Variants of a minibinder against a DUF2442 domain-containing protein

The target is a DUF2442 domain-containing protein from Pseudomonadota.

Target sequence: MIKLKSTESKDGYRLLLHFSDNTCGTYDFTPFIEAATEMTTPLSDPPFFSRYFIELGALAWPNGFDLSAESLHRRLQESGGLRNNAEAA

Starting binder: GRREEEFAGFLARSKRAFLDKVERGASEAELERFLEYRVAQAAKEIGEPYGELFERLFREFMEEVARQ

The two are predicted to dock like this:
Amino acid sequence: MIKLKSTESKDGYRLLLHFSDNTCGTYDFTPFIEAATEMTTPLSDPPFFSRYFIELGALAWPNGFDLSAESLHRRLQESGGLRNNAEAA
Amino acid sequence: GRREEEFAGFLARSKRAFLDKVERGASEAELERFLEYRVAQAAKEIGEPYGELFERLFREFMEEVARQ
């Protein structure tokens, strides 16, 4: 099962996601914010957005909004944003 | 397998978020909206059958919490 290992803030609503299968990719959360649901609207506030954390291998926010690593991995893969780590070392 | 493990984590995180909302004084209406949102999320993110499964299991959990 794929888990989220670490997450780094980028500009805007973008996070660099590192997965347990040694892949990574930058995900833009703007579409979730633009959906403007009760659960996603708080993410539009930059201080609140920055309060993301990893819970049981998933990406979570304090209001209970979350996304599984499998979901994020699939979304990045479908958009062509998923990268394998270099093997040249 | 993998979908089942993903579902188990989703359920566990949902229970923690629910209990946190209860502790913070969330209304019954807000808690019901949270359930509806998580049901839809399970169906969309994990698979359609998991939405129905989540609702059944989570309502049992909510009943247990109310009895305490």

All structures and effects described here are computed from models of the binding interface, not measured.

1. Is Glu45Asn worth making in the starting binder, our first baseline? Glu45, on helix 2, hydrogen-bonds to target Ser71 and forms a salt bridge with target Arg74. Result: Probably not; binding is predicted to fall sharply. The variant has no reliable placement on the target. Asparagine is shorter and uncharged, so losing the salt bridge is a likely cause.

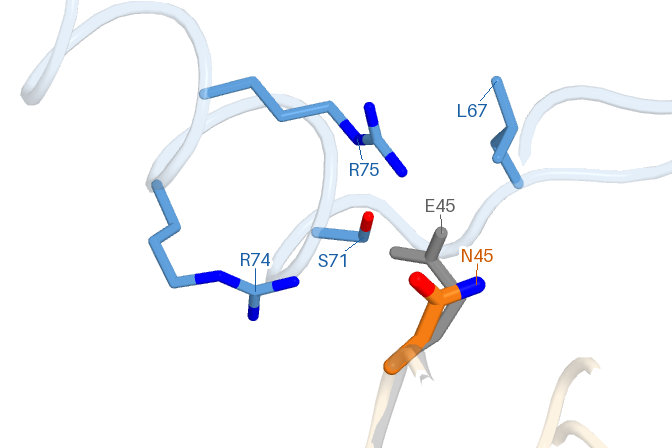
Glu45Asn on the baseline pose near target Ser71, Arg74 and Arg75, with the old side chain gray, the new one orange and target residues blue. Throughout, dashed lines are the polar contacts of just the one model drawn; the text follows the consensus of the predictions, so the two can differ.

2. Is predicted binding impaired by Glu6Gln+Arg33Thr? Glu6, on helix 1, grazes target Met1, Ser68 and Glu70, while Arg33, on helix 2, forms a salt bridge with target Glu38. Result: Yes, it is expected to be severely impaired. The bound arrangement becomes uncertain. Each mutation removes a charge near the target, and either could be responsible.

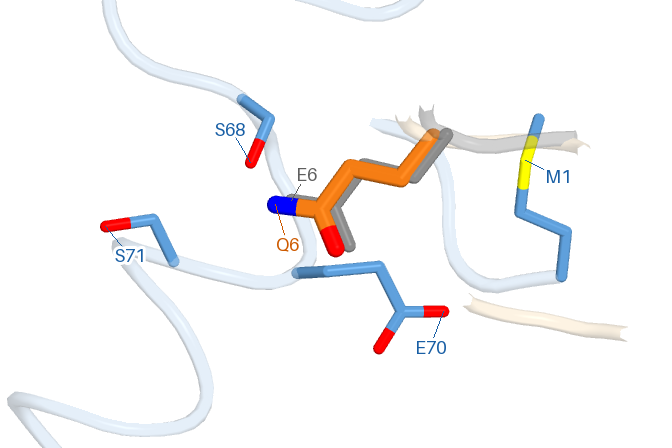
Glu6Gln on the baseline pose near target Met1, Ser68 and Glu70.

3. Is the Arg38Lys variant worth synthesizing, judging by predicted binding? Arg38, on helix 2, forms a salt bridge with target Asp66. Result: Likely yes; predicted binding is far better, and this becomes the baseline. Lys38 keeps the salt bridge and adds a hydrogen bond to the backbone of target Gly64. Its compact charged tip may fit here better than arginine's broad one.

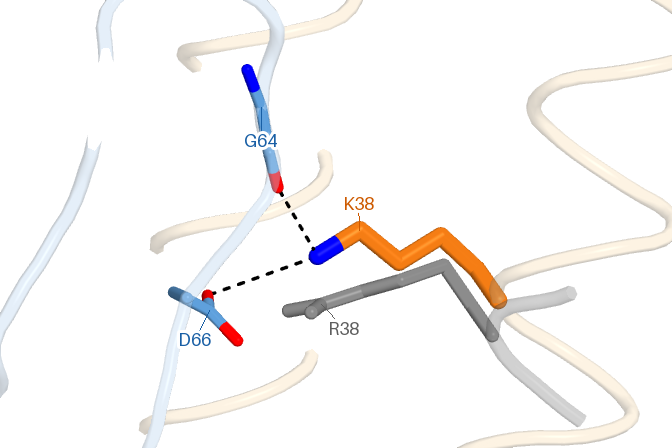
Arg38Lys with target Gly64 and Asp66.

4. Would Phe18Tyr+Phe34Tyr pay off? Phe18, on helix 1, has no consistent target contact; Phe34, on helix 2, rests against target Met39 and Gly64. Result: Probably not; a large drop in binding is predicted. Tyr18 gains no lasting contact, Tyr34 keeps Met39 but loses Gly64, and binder Arg13 no longer lies against target Leu56. The lost packing may matter, but this pair cannot show which added hydroxyl is responsible.

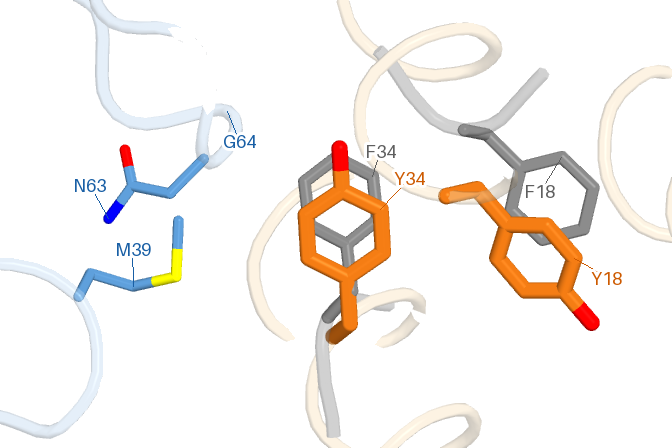
Phe18Tyr+Phe34Tyr with target Met39, Asn63 and Gly64.

5. Does Asp20Leu+Arg33Ser impair predicted binding? Asp20, on helix 1, brushes target Pro62, and Arg33 lies against target Glu38 in a salt bridge. Result: Yes, modelled binding is much weaker. Leu20 still only brushes Pro62, while Ser33 hydrogen-bonds to Glu38. A small neutral side chain is plausibly a poor substitute for arginine's charge and packing, though Leu20 may contribute.

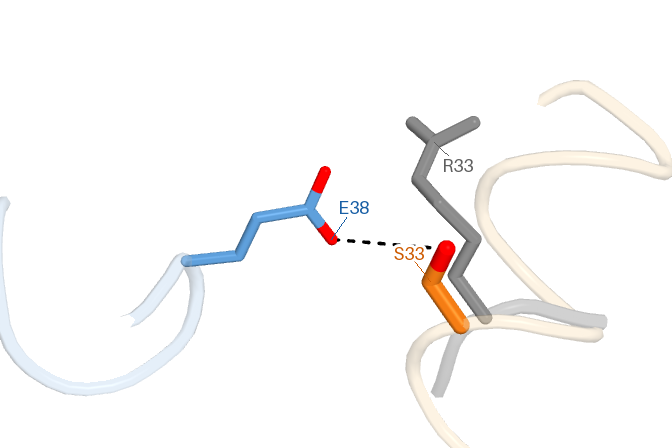
Arg33Ser with target Glu38.

6. Going by computed affinity, does Phe10Ser+Phe34Tyr merit synthesis? Phe10, on helix 1, just reaches target Asp66, and Phe34 sits against target Met39 and Gly64. Result: Likely yes; binding is predicted to improve, and both mutations join Lys38 in the baseline. Ser10 has no consistent target contact, and this time Tyr34 keeps both packing partners. Binder Tyr37 gains a hydrogen bond to the backbone of target Asp66, while Lys38 loses its bond to target Gly64. The interface may settle differently, but neither mutation earns the credit alone. Together with variant 4, this suggests that the fate of a Tyr34 design depends on what else changes.

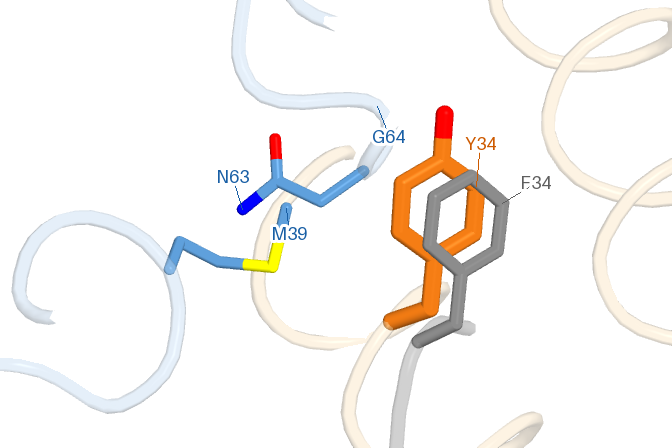
Phe34Tyr with target Met39, Asn63 and Gly64.

7. Is Glu6Arg+Tyr34Met worth trying? Glu6 now hydrogen-bonds to target Ser68 and lies against both it and Glu70; Tyr34 covers target Met39 and Gly64. Result: Probably not; binding is expected to fall steeply. No dependable complex emerges. Reversing the charge at position 6 could disrupt its polar contact, and methionine lacks the flat ring at 34, but the two effects cannot be separated.

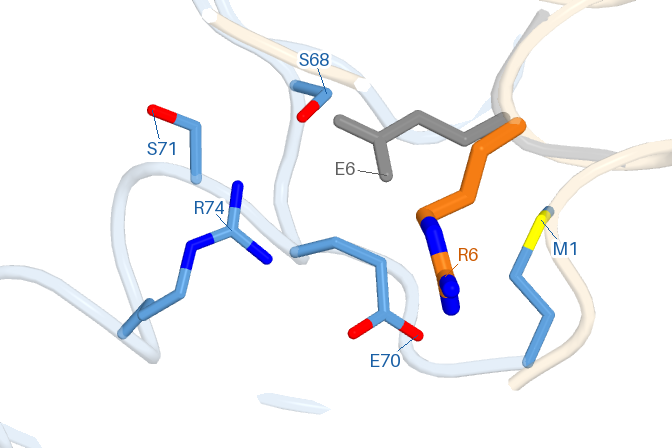
Glu6Arg on the baseline pose near target Met1, Ser68, Glu70 and Arg74.

8. Is modelled binding weakened by Arg13His? Arg13, on helix 1, runs along target Glu55, Leu56 and Ala58 and forms a salt bridge with target Asp66. Result: Yes, greatly, according to the prediction. The binder's position is no longer well defined. Histidine is shorter and mostly neutral, so it probably cannot supply the same packing or charge pairing.

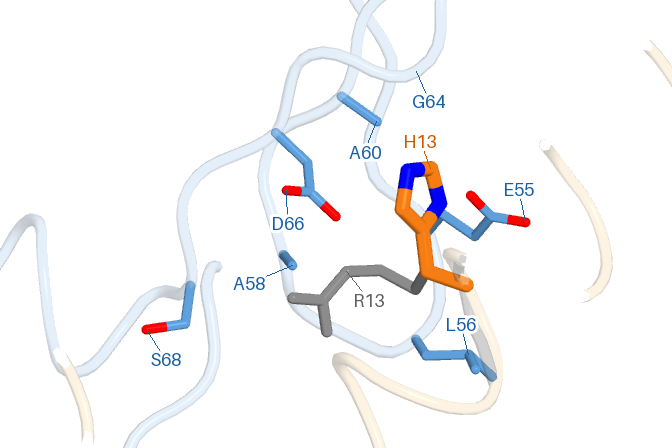
Arg13His on the baseline pose near target Glu55, Leu56, Ala58 and Asp66.

9. Should Glu45Arg be synthesized on the basis of predicted affinity? In this baseline, Glu45 hydrogen-bonds to target Ser71 and pairs with target Arg74 and Arg75. Result: No, it is predicted to bind far worse. Its contacts cannot be assigned reliably, but arginine would likely be repelled by this positive patch. Since neutral asparagine also fares badly, the position appears to need a negative charge.

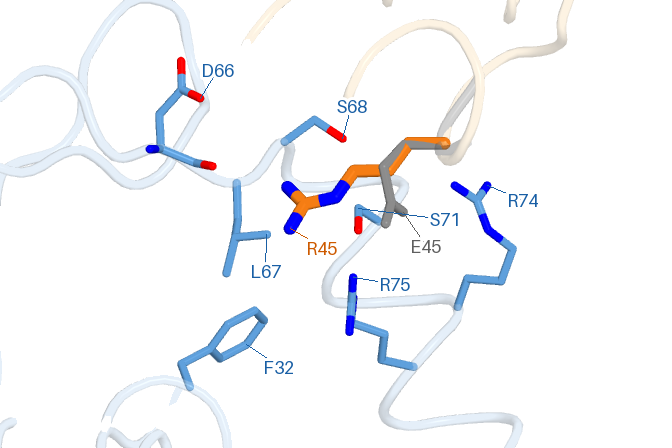
Glu45Arg on the baseline pose near target Ser71, Arg74 and Arg75.

10. Is Glu5Arg a worthwhile change? Glu5, early in helix 1, leans on target Met1. Result: Probably not; a large loss of binding is predicted. Arg5 still meets Met1, but the binder shifts on the target. The local contact does not explain the loss.

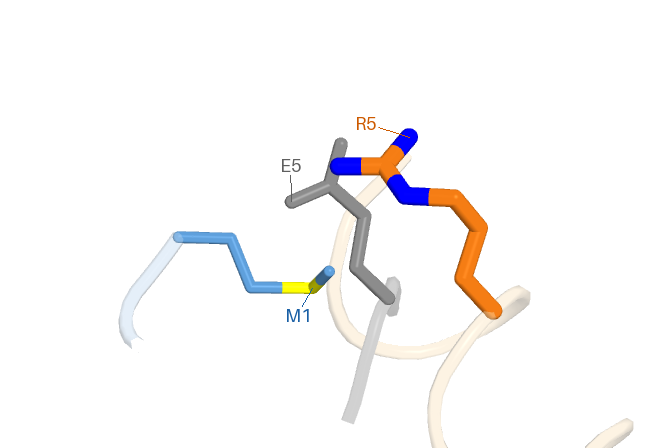
Glu5Arg with target Met1.

11. Does predicted binding suffer with Gln41Arg? Gln41, on helix 2, hydrogen-bonds to both the backbone and the side chain of target Asp66. Result: Yes, computed binding suffers badly. The model finds no convincing way to seat the binder. A positive charge beside aspartate might seem attractive, but arginine is longer and cannot accept hydrogen bonds as glutamine does. It may also crowd binder Arg13 and Lys38, which already pair with Asp66.

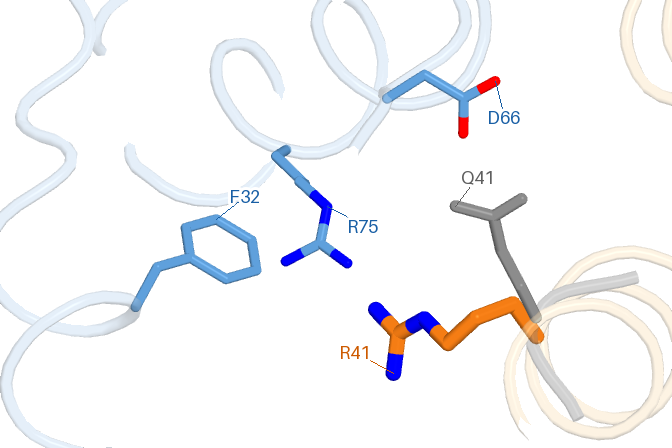
Gln41Arg on the baseline pose near target Phe32, Asp66 and Arg75.

12. Is Glu30Arg+Tyr34Ile worth producing, given its modelled affinity? Glu30, on helix 2, skims target Glu38, while Tyr34 rests on target Met39 and Gly64. Result: No, much poorer binding is expected. The arrangement of the complex is unclear. Arg30 could in principle attract Glu38, but any such benefit fails to show. As in variant 7, losing the ring at 34 is a plausible cost, though it is not tested alone.

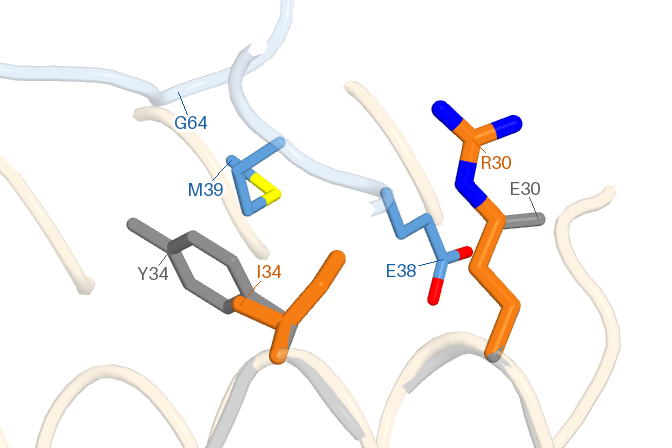
Glu30Arg+Tyr34Ile on the baseline pose near target Glu38, Met39 and Gly64.

13. Would Arg16Ser be worth it? Arg16, on helix 1, forms a salt bridge with target Glu55. Result: Probably not; predicted binding drops a long way. The variant cannot be positioned with confidence. Serine has neither arginine's reach nor its charge, which suggests that this bridge helps hold helix 1 against the target.

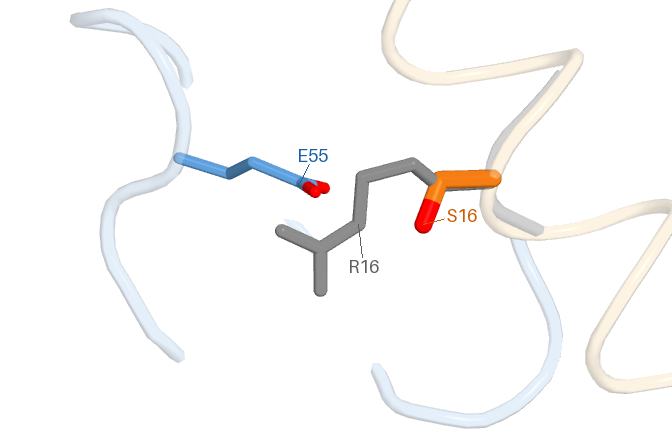
Arg16Ser on the baseline pose near target Glu55.

14. Is computed binding impaired by Arg13Glu? Arg13 stretches across target Glu55, Leu56 and Ala58 and pairs with target Asp66. Result: Yes, a severe loss is predicted. No trustworthy bound structure results. Glutamate would bring a negative charge close to two acidic target residues. Along with the histidine variant, this points to a need for a long, positive side chain.

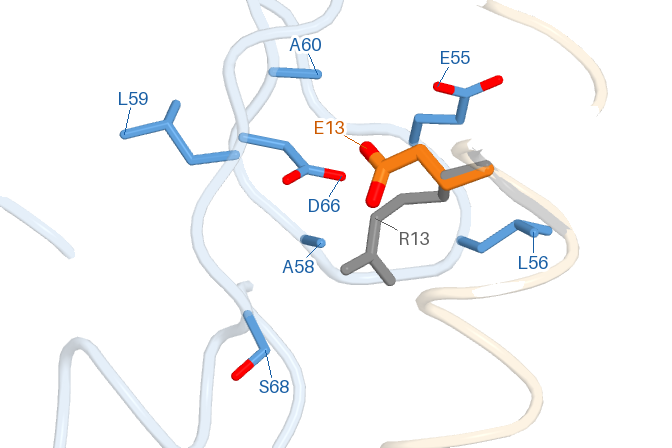
Arg13Glu on the baseline pose near target Glu55, Leu56, Ala58 and Asp66.

15. With predicted binding as the guide, is Lys21Ser worth synthesizing? Lys21, late in helix 1, hydrogen-bonds to the backbone of target Asn63. Result: No, it is predicted to bind much more weakly. Where the binder sits becomes doubtful. Serine can also donate a hydrogen bond, but it is probably too short to reach this target loop.

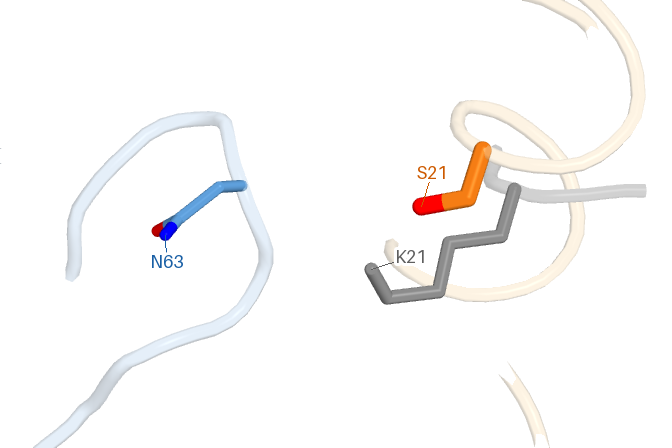
Lys21Ser with target Asn63.

16. Is Gly9Phe+Arg24Trp worth adding? Both positions lie on helix 1, where Gly9 makes only glancing contact with target Leu56, as Arg24 does with target Pro62. Result: Probably not; binding is predicted to decline sharply. The model yields no firm binding geometry. Large rings at these marginal contacts may obstruct the fit, although either mutation could account for the loss.

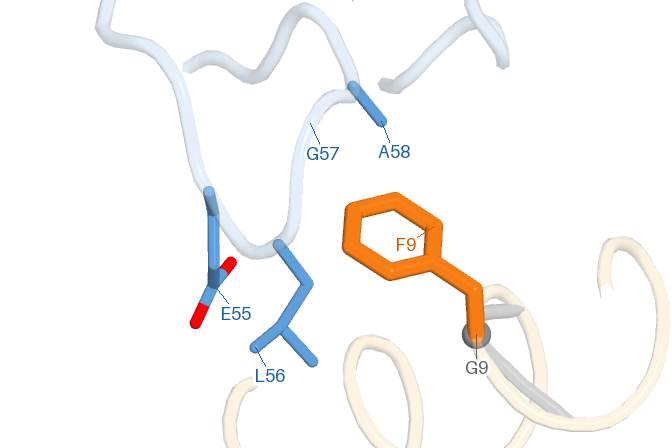
Gly9Phe on the baseline pose near target Glu55, Leu56, Gly57 and Ala58.

The best design overall is variant 6, which carries Phe10Ser+Phe34Tyr+Arg38Lys and is predicted to bind far better than the starting binder, with a confidently modelled interface.

Final binder: GRREEEFAGSLARSKRAFLDKVERGASEAELERYLEYKVAQAAKEIGEPYGELFERLFREFMEEVARQ

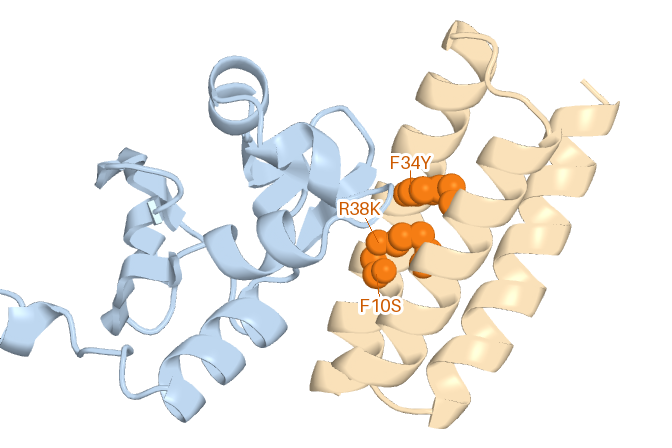
The whole final complex, with the target pale blue, the binder pale orange and side chains that differ from the start shown as orange spheres.

The predictions favor a binder that surrounds target Asp66 from both helices. Binder Arg13 and Lys38 supply salt bridges, Gln41 supplies hydrogen bonds from a neutral amide, and Tyr37 bonds to the Asp66 backbone while resting on target Met39 and Phe65. Lysine in place of arginine at 38 is the one predicted gain traceable to a single mutation. An aromatic ring at binder position 34 appears to suit target Met39 and Gly64, with tyrosine favored in combination with Ser10.

Around this center, the models favor matching charges and adequate reach: binder Glu45 facing target Arg74 and Arg75, binder Arg16 facing target Glu55, and binder Lys21 extending to the backbone of target Asn63. Binder Arg33 against target Glu38 and binder Glu6 against target Ser68 also seem worth keeping, though the evidence comes only from paired mutations. At the start of helix 1, Arg2 and Glu5 rest on target Glu70 and Met1, respectively.

The predictions argue against shortening the long charged side chains to small neutral ones, reversing the charge at binder positions 5, 13 or 45, and replacing Gln41 with arginine. More tentatively, they disfavor removing the ring at 34 and adding bulky rings at 9 and 24 together.